User: What is the target, and where does the binder sit on it?

Model: It is FliW, a flagellar assembly factor from Paenibacillus. The small binder lays its first strand alongside a target strand and rests its first helix on a neighboring, largely hydrophobic surface bordered by loops. All structures and outcomes here are computed, so any change in binding is a prediction rather than a measurement.

User: The target sequence is: MKTERLEEVEIPRESILRFELGLPGFENLRSFALIQMAEDSDIRTLQSLEESHISFLVSSPFIFHPQYEFDLPEPVQEELELNGEEDLEILAILNVPGDISKATINLLAPLIVNKNNGKAKQYILRSNEYSPRHPIMKPDQIATNIGGGE

The starting binder is: MKIRYYLPNGKKSTKIAEIQLIVFYALYTAQYGYTKEEVEEIIEEILEEYAEEYGFSWEMYIDEEENRVEVEVYDEDGNLLYKGSRKLIRR

Each mutant is compared with the parent, the best binder so far. What happens with leucine in place of the binder's Lys12, valine in place of Ala17, phenylalanine in place of Leu21 and phenylalanine in place of Tyr54?

Model: The predicted loss is large, so the parent stays. In the parent, Lys12 forms a salt bridge with the target's Asp42, while Ala17, Leu21 and Tyr54 touch the target's Phe64, Ile136 and Met137, respectively. The mutant has no reliable placement. Lost charge or crowding along the helix could be responsible, but the edits cannot be separated.

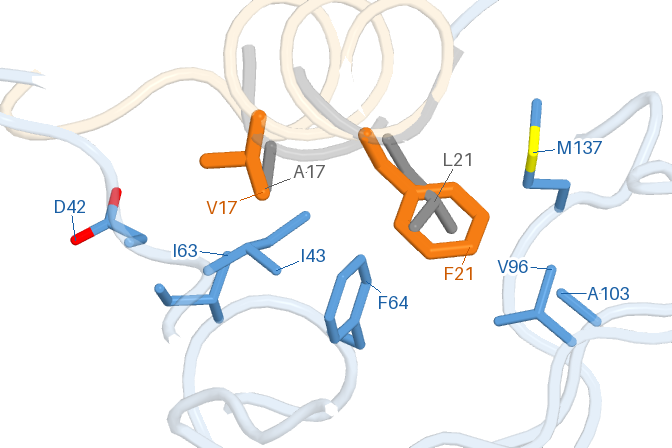
Phenylalanine in place of Leu21 and valine in place of Ala17 near the target's Ile63, Phe64 and Val96, with old side chains gray, new ones orange and target residues blue. Only one of the repeated predictions is pictured each time, with dashes for its possible hydrogen bonds; the discussion ignores those that don't recur across predictions.

User: What about phenylalanine in place of the binder's Glu18?

Model: It is predicted to be harmless, but no improvement, and is not kept. Glutamate touches the target's Met137, and the ring also reaches Phe64, Ile136 and Ile142. The wider contact does not explain the unchanged ranking.

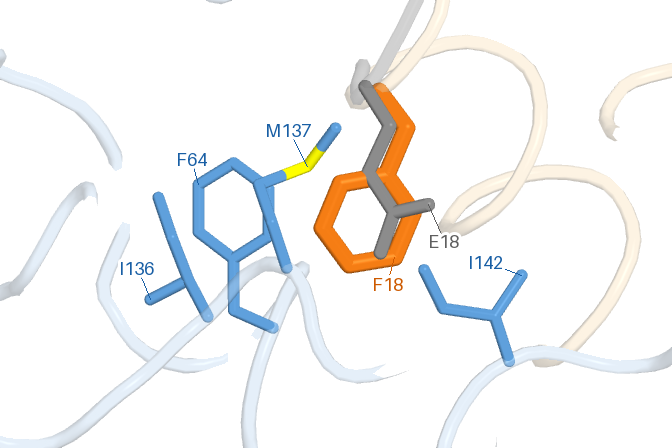
Phenylalanine in place of Glu18, with the target's Phe64, Ile136, Met137 and Ile142.

User: And glutamate in place of the binder's Ile3?

Model: The calculation strongly disfavors it. Ile3 makes a backbone hydrogen bond with the target's Phe70 and nestles among Phe70, Leu72, Leu88 and Ile90. The discarded mutant finds no dependable fit, probably because burying a charge among those greasy side chains is costly.

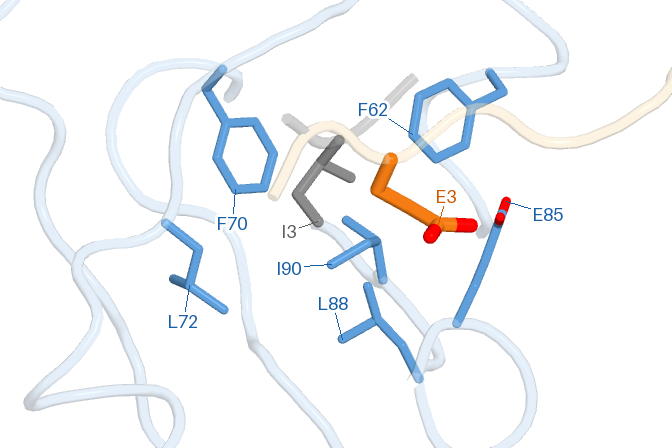
Glutamate in place of Ile3, with the target's Phe70, Leu72, Leu88 and Ile90.

User: How does phenylalanine in place of the binder's Thr14 fare?

Model: It ranks worse and is dropped. Thr14, on the first helix, hydrogen-bonds to the backbone of the target's Ile63. Phenylalanine cannot, and its rigid ring may fit poorly, though the mutant's position is too uncertain to show the cause.

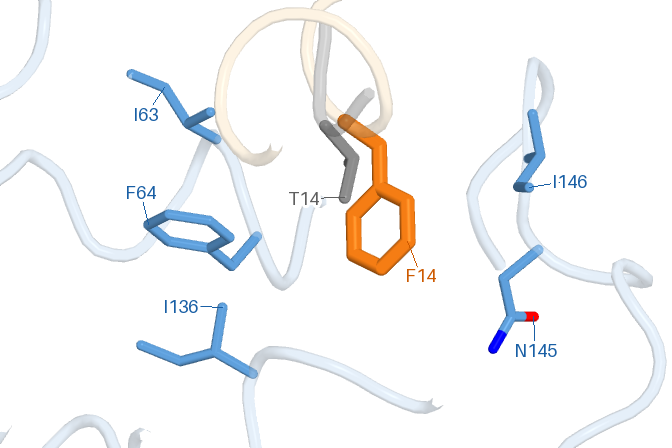
Phenylalanine in place of Thr14, with the target's Ile63, Phe64 and Ile136.

User: Suppose serine goes in place of the binder's Gln20?

Model: That is predicted to destabilize the complex, so glutamine stays. It lies against the target's Ser41 and Asp42, hydrogen-bonding to both the backbone and side chain of Asp42. Serine is presumably too short to reach that loop, and no trustworthy arrangement emerges.

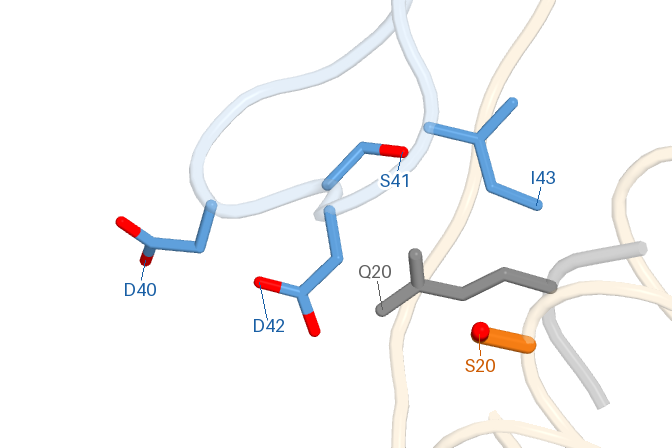
Serine in place of Gln20, with the target's Asp40, Ser41, Asp42 and Ile43.

User: What does aspartate in place of the binder's Ser13 do?

Model: The ranking hardly moves, and the parent stays. This loop serine only grazes the target's Ile63, and aspartate makes no lasting contact, so little seems to be at stake.

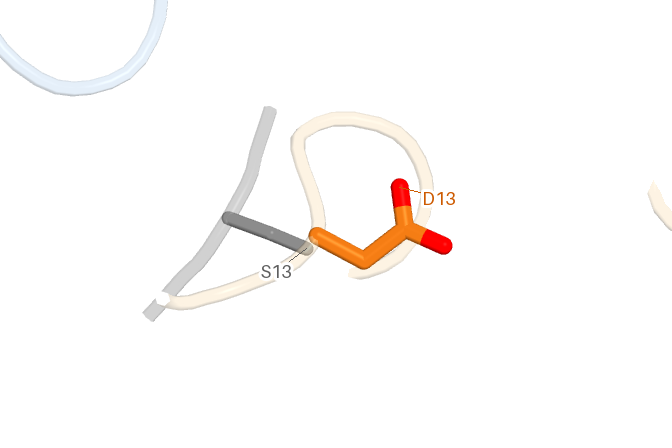
Aspartate in place of Ser13, with no target residue near enough to draw.

User: How about tryptophan in place of the binder's Met1, tyrosine in place of Ile16 and glutamate in place of Tyr54?

Model: This mutant ranks far worse and is set aside. Met1 pairs through its backbone with the target's Leu72 and touches Gln77, Gly84 and Glu85. Tyr54 meets the target's Met137, while Ile16 has no regular partner. Extra bulk on the strand or a charge beside methionine might hurt, but without a credible model of the complex neither can be singled out.

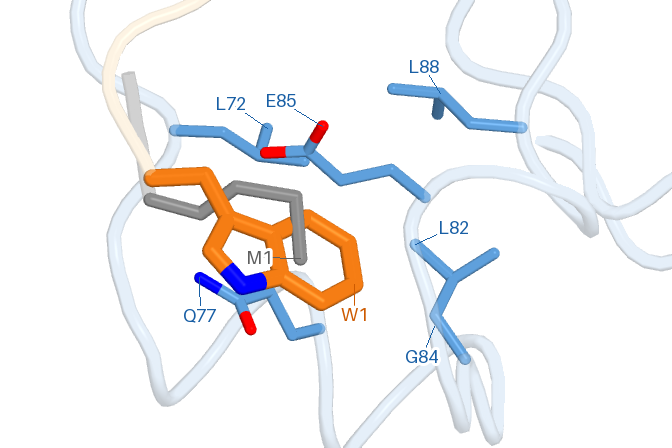
Tryptophan in place of Met1, with the target's Leu72, Gln77, Gly84 and Glu85.

User: And phenylalanine in place of both Ile3 and Tyr5, tyrosine in place of Lys12 and histidine in place of Glu18 in the binder?

Model: Together they are predicted to be harmless, with no gain to carry forward. The binder shifts. Phe3 keeps the target's Leu72 but loses the backbone bond to Phe70, and takes over Gln77 and Gly84 from the binder's Met1. Position 5 moves from the target's Phe62 to Leu88. Tyr12 trades the salt bridge for contact with the target's Ile63, and His18 adds a hydrogen bond to the target's Ile136 backbone. The new contacts apparently offset the lost ones.

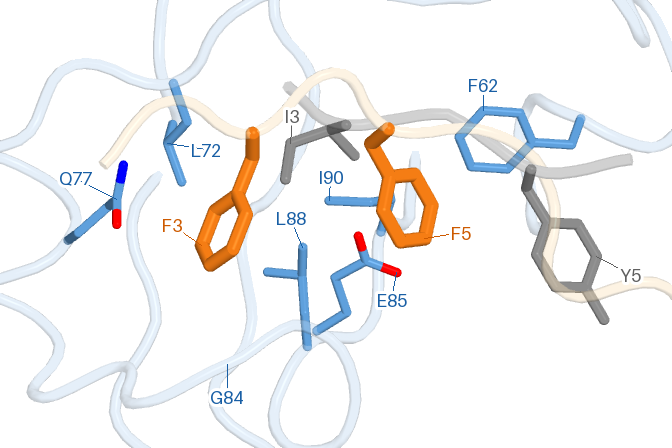
Phenylalanine in place of Ile3 and Tyr5, with the old binder overlaid on the new pose, near the target's Phe62, Leu72, Gln77 and Leu88.

User: What comes of histidine in place of the binder's Ile3, asparagine in place of Arg4 and arginine in place of Gln20?

Model: They are predicted to be very harmful and are not kept. The mutant has no convincing placement. Arg4 only brushes the target's Phe62, Tyr68 and Glu69, so suspicion falls more on putting a polar ring in Ile3's hydrophobic niche, or on disturbing Gln20's bonds to the target's Asp42.

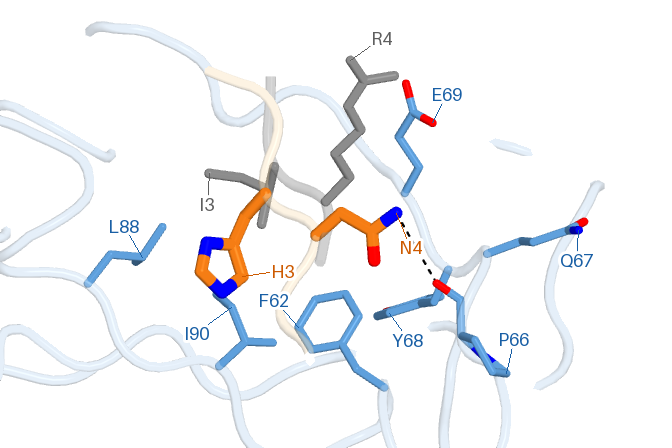
Histidine in place of Ile3 and asparagine in place of Arg4, with the target's Phe62, Glu69, Leu88 and Ile90.

User: What about isoleucine in place of the binder's Glu18, leucine in place of Ile22 and phenylalanine in place of Tyr25?

Model: The calculation favors this mutant, which becomes the parent. Ile18 retains the contact with the target's Met137, and Leu22 reaches Ile100 as well as Met137. Phe25 gives up tyrosine's hydrogen bond to the target's Gly98 backbone, but still touches Gly98 and Ile100 and adds Val96. A less polar helix face plausibly suits this hydrophobic surface. Elsewhere, the binder's Tyr6 gains a hydrogen bond to the target's Leu88 backbone. No edit can claim the credit alone.

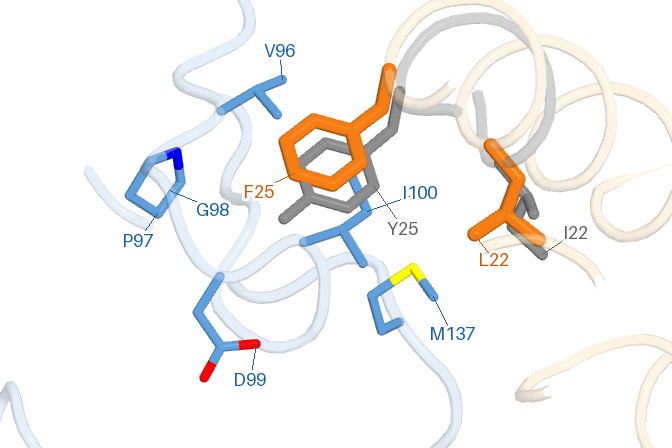
Phenylalanine in place of Tyr25 and leucine in place of Ile22, with the target's Val96, Gly98, Ile100 and Met137.

User: And lysine in place of the binder's Thr14?

Model: It is predicted to be helpful and joins the parent. Lysine keeps the contact that threonine now makes with the target's Phe64, but loses the hydrogen bond to Ile63. That bond is therefore dispensable here, suggesting phenylalanine's earlier trouble was one of shape. A flexible, charged chain may fit better, though no new contact explains the gain.

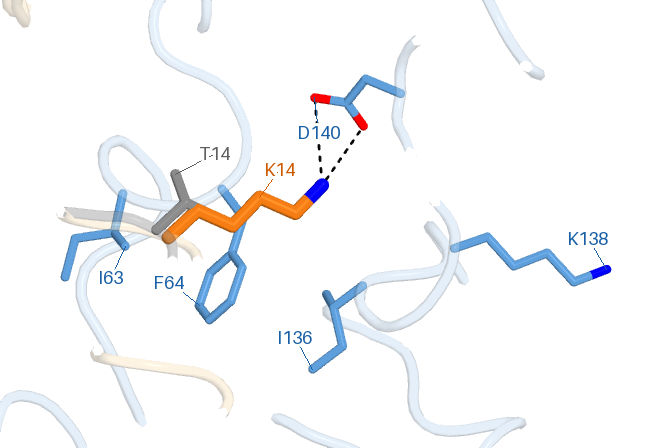
Lysine in place of Thr14, with the target's Ile63, Phe64 and Asp140.

User: How does the binder do with arginine in place of Lys2, lysine in place of Glu49, glutamine in place of Gly84 and methionine in place of Arg86?

Model: This is a predicted gain, and all four edits carry forward. Lys2 forms a salt bridge with the target's Asp71, whereas arginine, with its broad charged tip, engages both Glu69 and Asp71 and lies against Phe70. Gln84, on the binder's fourth strand, reaches the target's Met37 and Ala38, which glycine does not. Positions 49 and 86 have no stable contact before or after. Arg2 and Gln84 are the likeliest contributors, though neither is isolated.

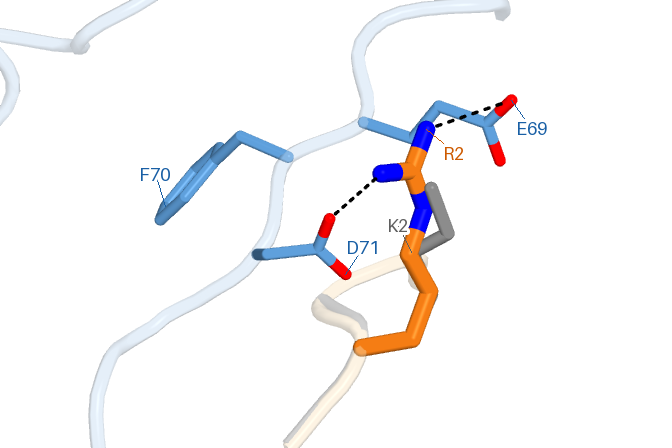
Arginine in place of Lys2, with the target's Glu69, Phe70 and Asp71.

User: What about threonine in place of the binder's Tyr28?

Model: It ranks level with the parent and is not adopted. Neither side chain consistently meets the target, which probably explains the indifference.

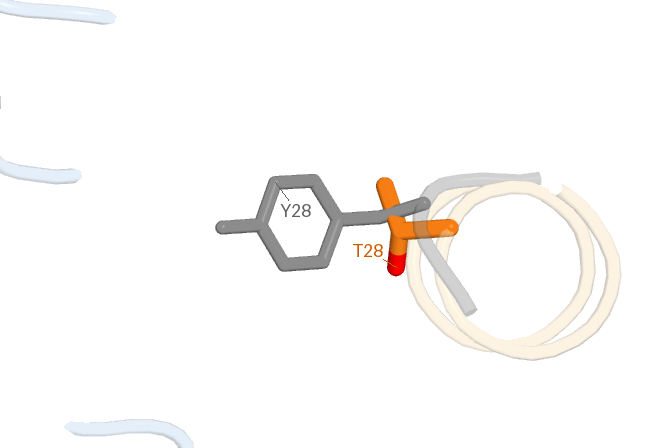
Threonine in place of Tyr28, with no target residue within drawing range.

User: And glutamate in place of the binder's Phe24?

Model: It is predicted to destabilize the complex severely, so phenylalanine stays. The ring rests on the target's Met37 and Leu57. Glutamate leaves both, instead touching the target's Met1 and forming a salt bridge with its Arg5. That pairing seems a poor substitute for hydrophobic packing.

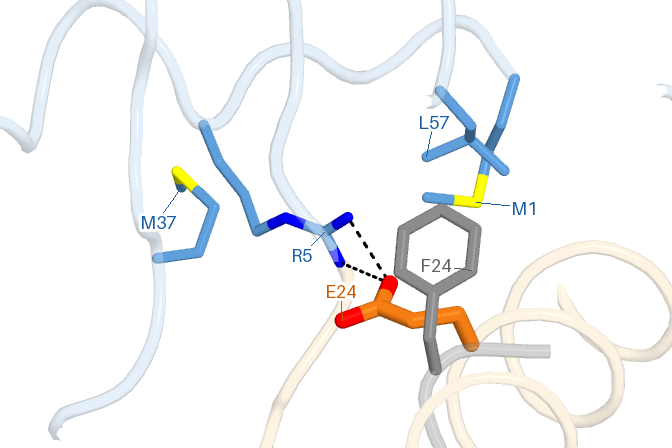
Glutamate in place of Phe24, with the target's Met1, Arg5, Met37 and Leu57.

User: What happens with histidine in place of the binder's Tyr82?

Model: The predicted effect is neutral, and tyrosine stays. It leans on the target's Ala38 and Ser41, which the smaller ring only skims. The binder's Gln20 also loses its bond to the side chain of the target's Asp42, so neither interaction appears essential.

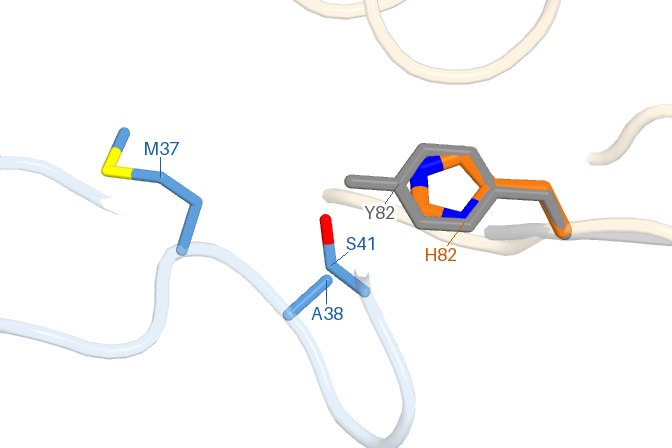
Histidine in place of Tyr82, with the target's Met37, Ala38 and Ser41.

User: How about phenylalanine in place of the binder's Tyr5, glutamate in place of Lys12, valine in place of Ile18 and methionine in place of Leu21?

Model: The combination is disfavored and is dropped. Phe5 and Val18 keep their partners, the target's Phe62 and Met137. Glu12 loses the salt bridge to the target's Asp42 and may repel it. Met21 leaves the target's Val96 but spreads onto Ile43, Phe64, Ala103, Ile136 and Met137. The binder shifts, its Phe24 losing the target's Met37 and its Tyr82 losing Ala38 and Ser41. Those losses may outweigh methionine's reach.

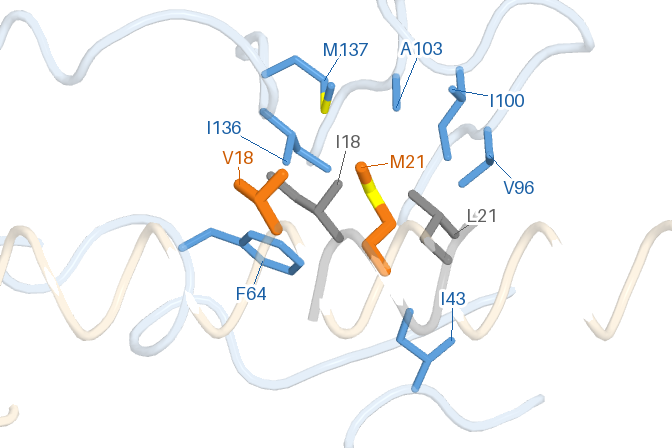
Methionine in place of Leu21 and valine in place of Ile18, with the target's Ile43, Phe64, Val96, Ile100 and Met137.

User: And glutamine in place of the binder's Glu53?

Model: It ranks about the same, leaving the parent unchanged. Glutamate has no steady partner, while glutamine hydrogen-bonds to the backbone of the target's Lys138. However, the binder's Tyr54 loses its bond to the target's Met137 backbone, so the effects may cancel.

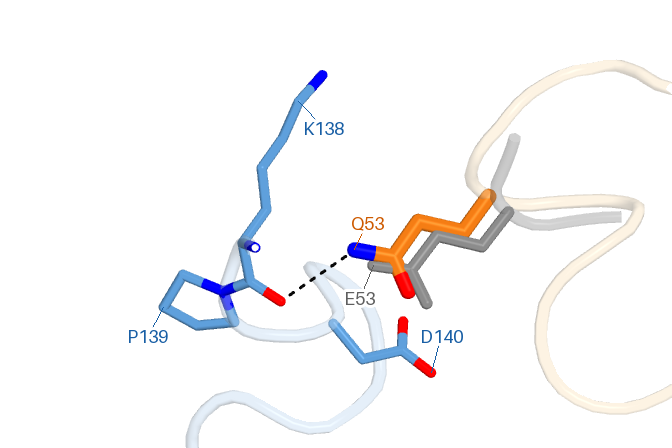
Glutamine in place of Glu53, with the target's Lys138, Pro139 and Asp140.

User: Which design is best overall?

Model: The current parent, which ranks far better than the start and has a confidently predicted interface. It carries Arg2, Lys14, Ile18, Leu22, Phe25, Lys49, Gln84 and Met86.

Its sequence is: MRIRYYLPNGKKSKKIAIIQLLVFFALYTAQYGYTKEEVEEIIEEILEKYAEEYGFSWEMYIDEEENRVEVEVYDEDGNLLYKQSMKLIRR

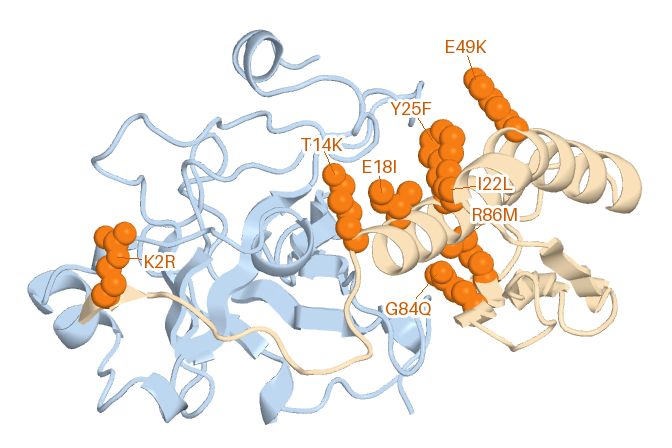
The whole final complex, with the target pale blue, the binder pale orange and side chains that differ from the start as orange spheres.

User: So what does this target want from a binder?

Model: The predictions favor a first strand paired with the target's Phe70 and Leu72, with a hydrophobic side chain at binder position 3. Arginine at position 2 appears to suit the target's Glu69 and Asp71.

On the binder's first helix, they favor phenylalanine at 24 against the target's Met37 and Leu57, and a nonpolar face at 18, 21, 22 and 25 against the target's Val96, Ile100 and Met137. Lysine is preferred at 14. The binder's Gln20 and Lys12 complement the target's Asp42, with clearer evidence for the glutamine. Binder positions 13, 28, 53 and 82 tolerate the edits tried.

The calculation argues against acidic side chains at binder positions 3 and 24, phenylalanine at 14 and shortening the side chain at 20. Extra contacts alone do not ensure a predicted gain, especially when they come at the expense of existing ones.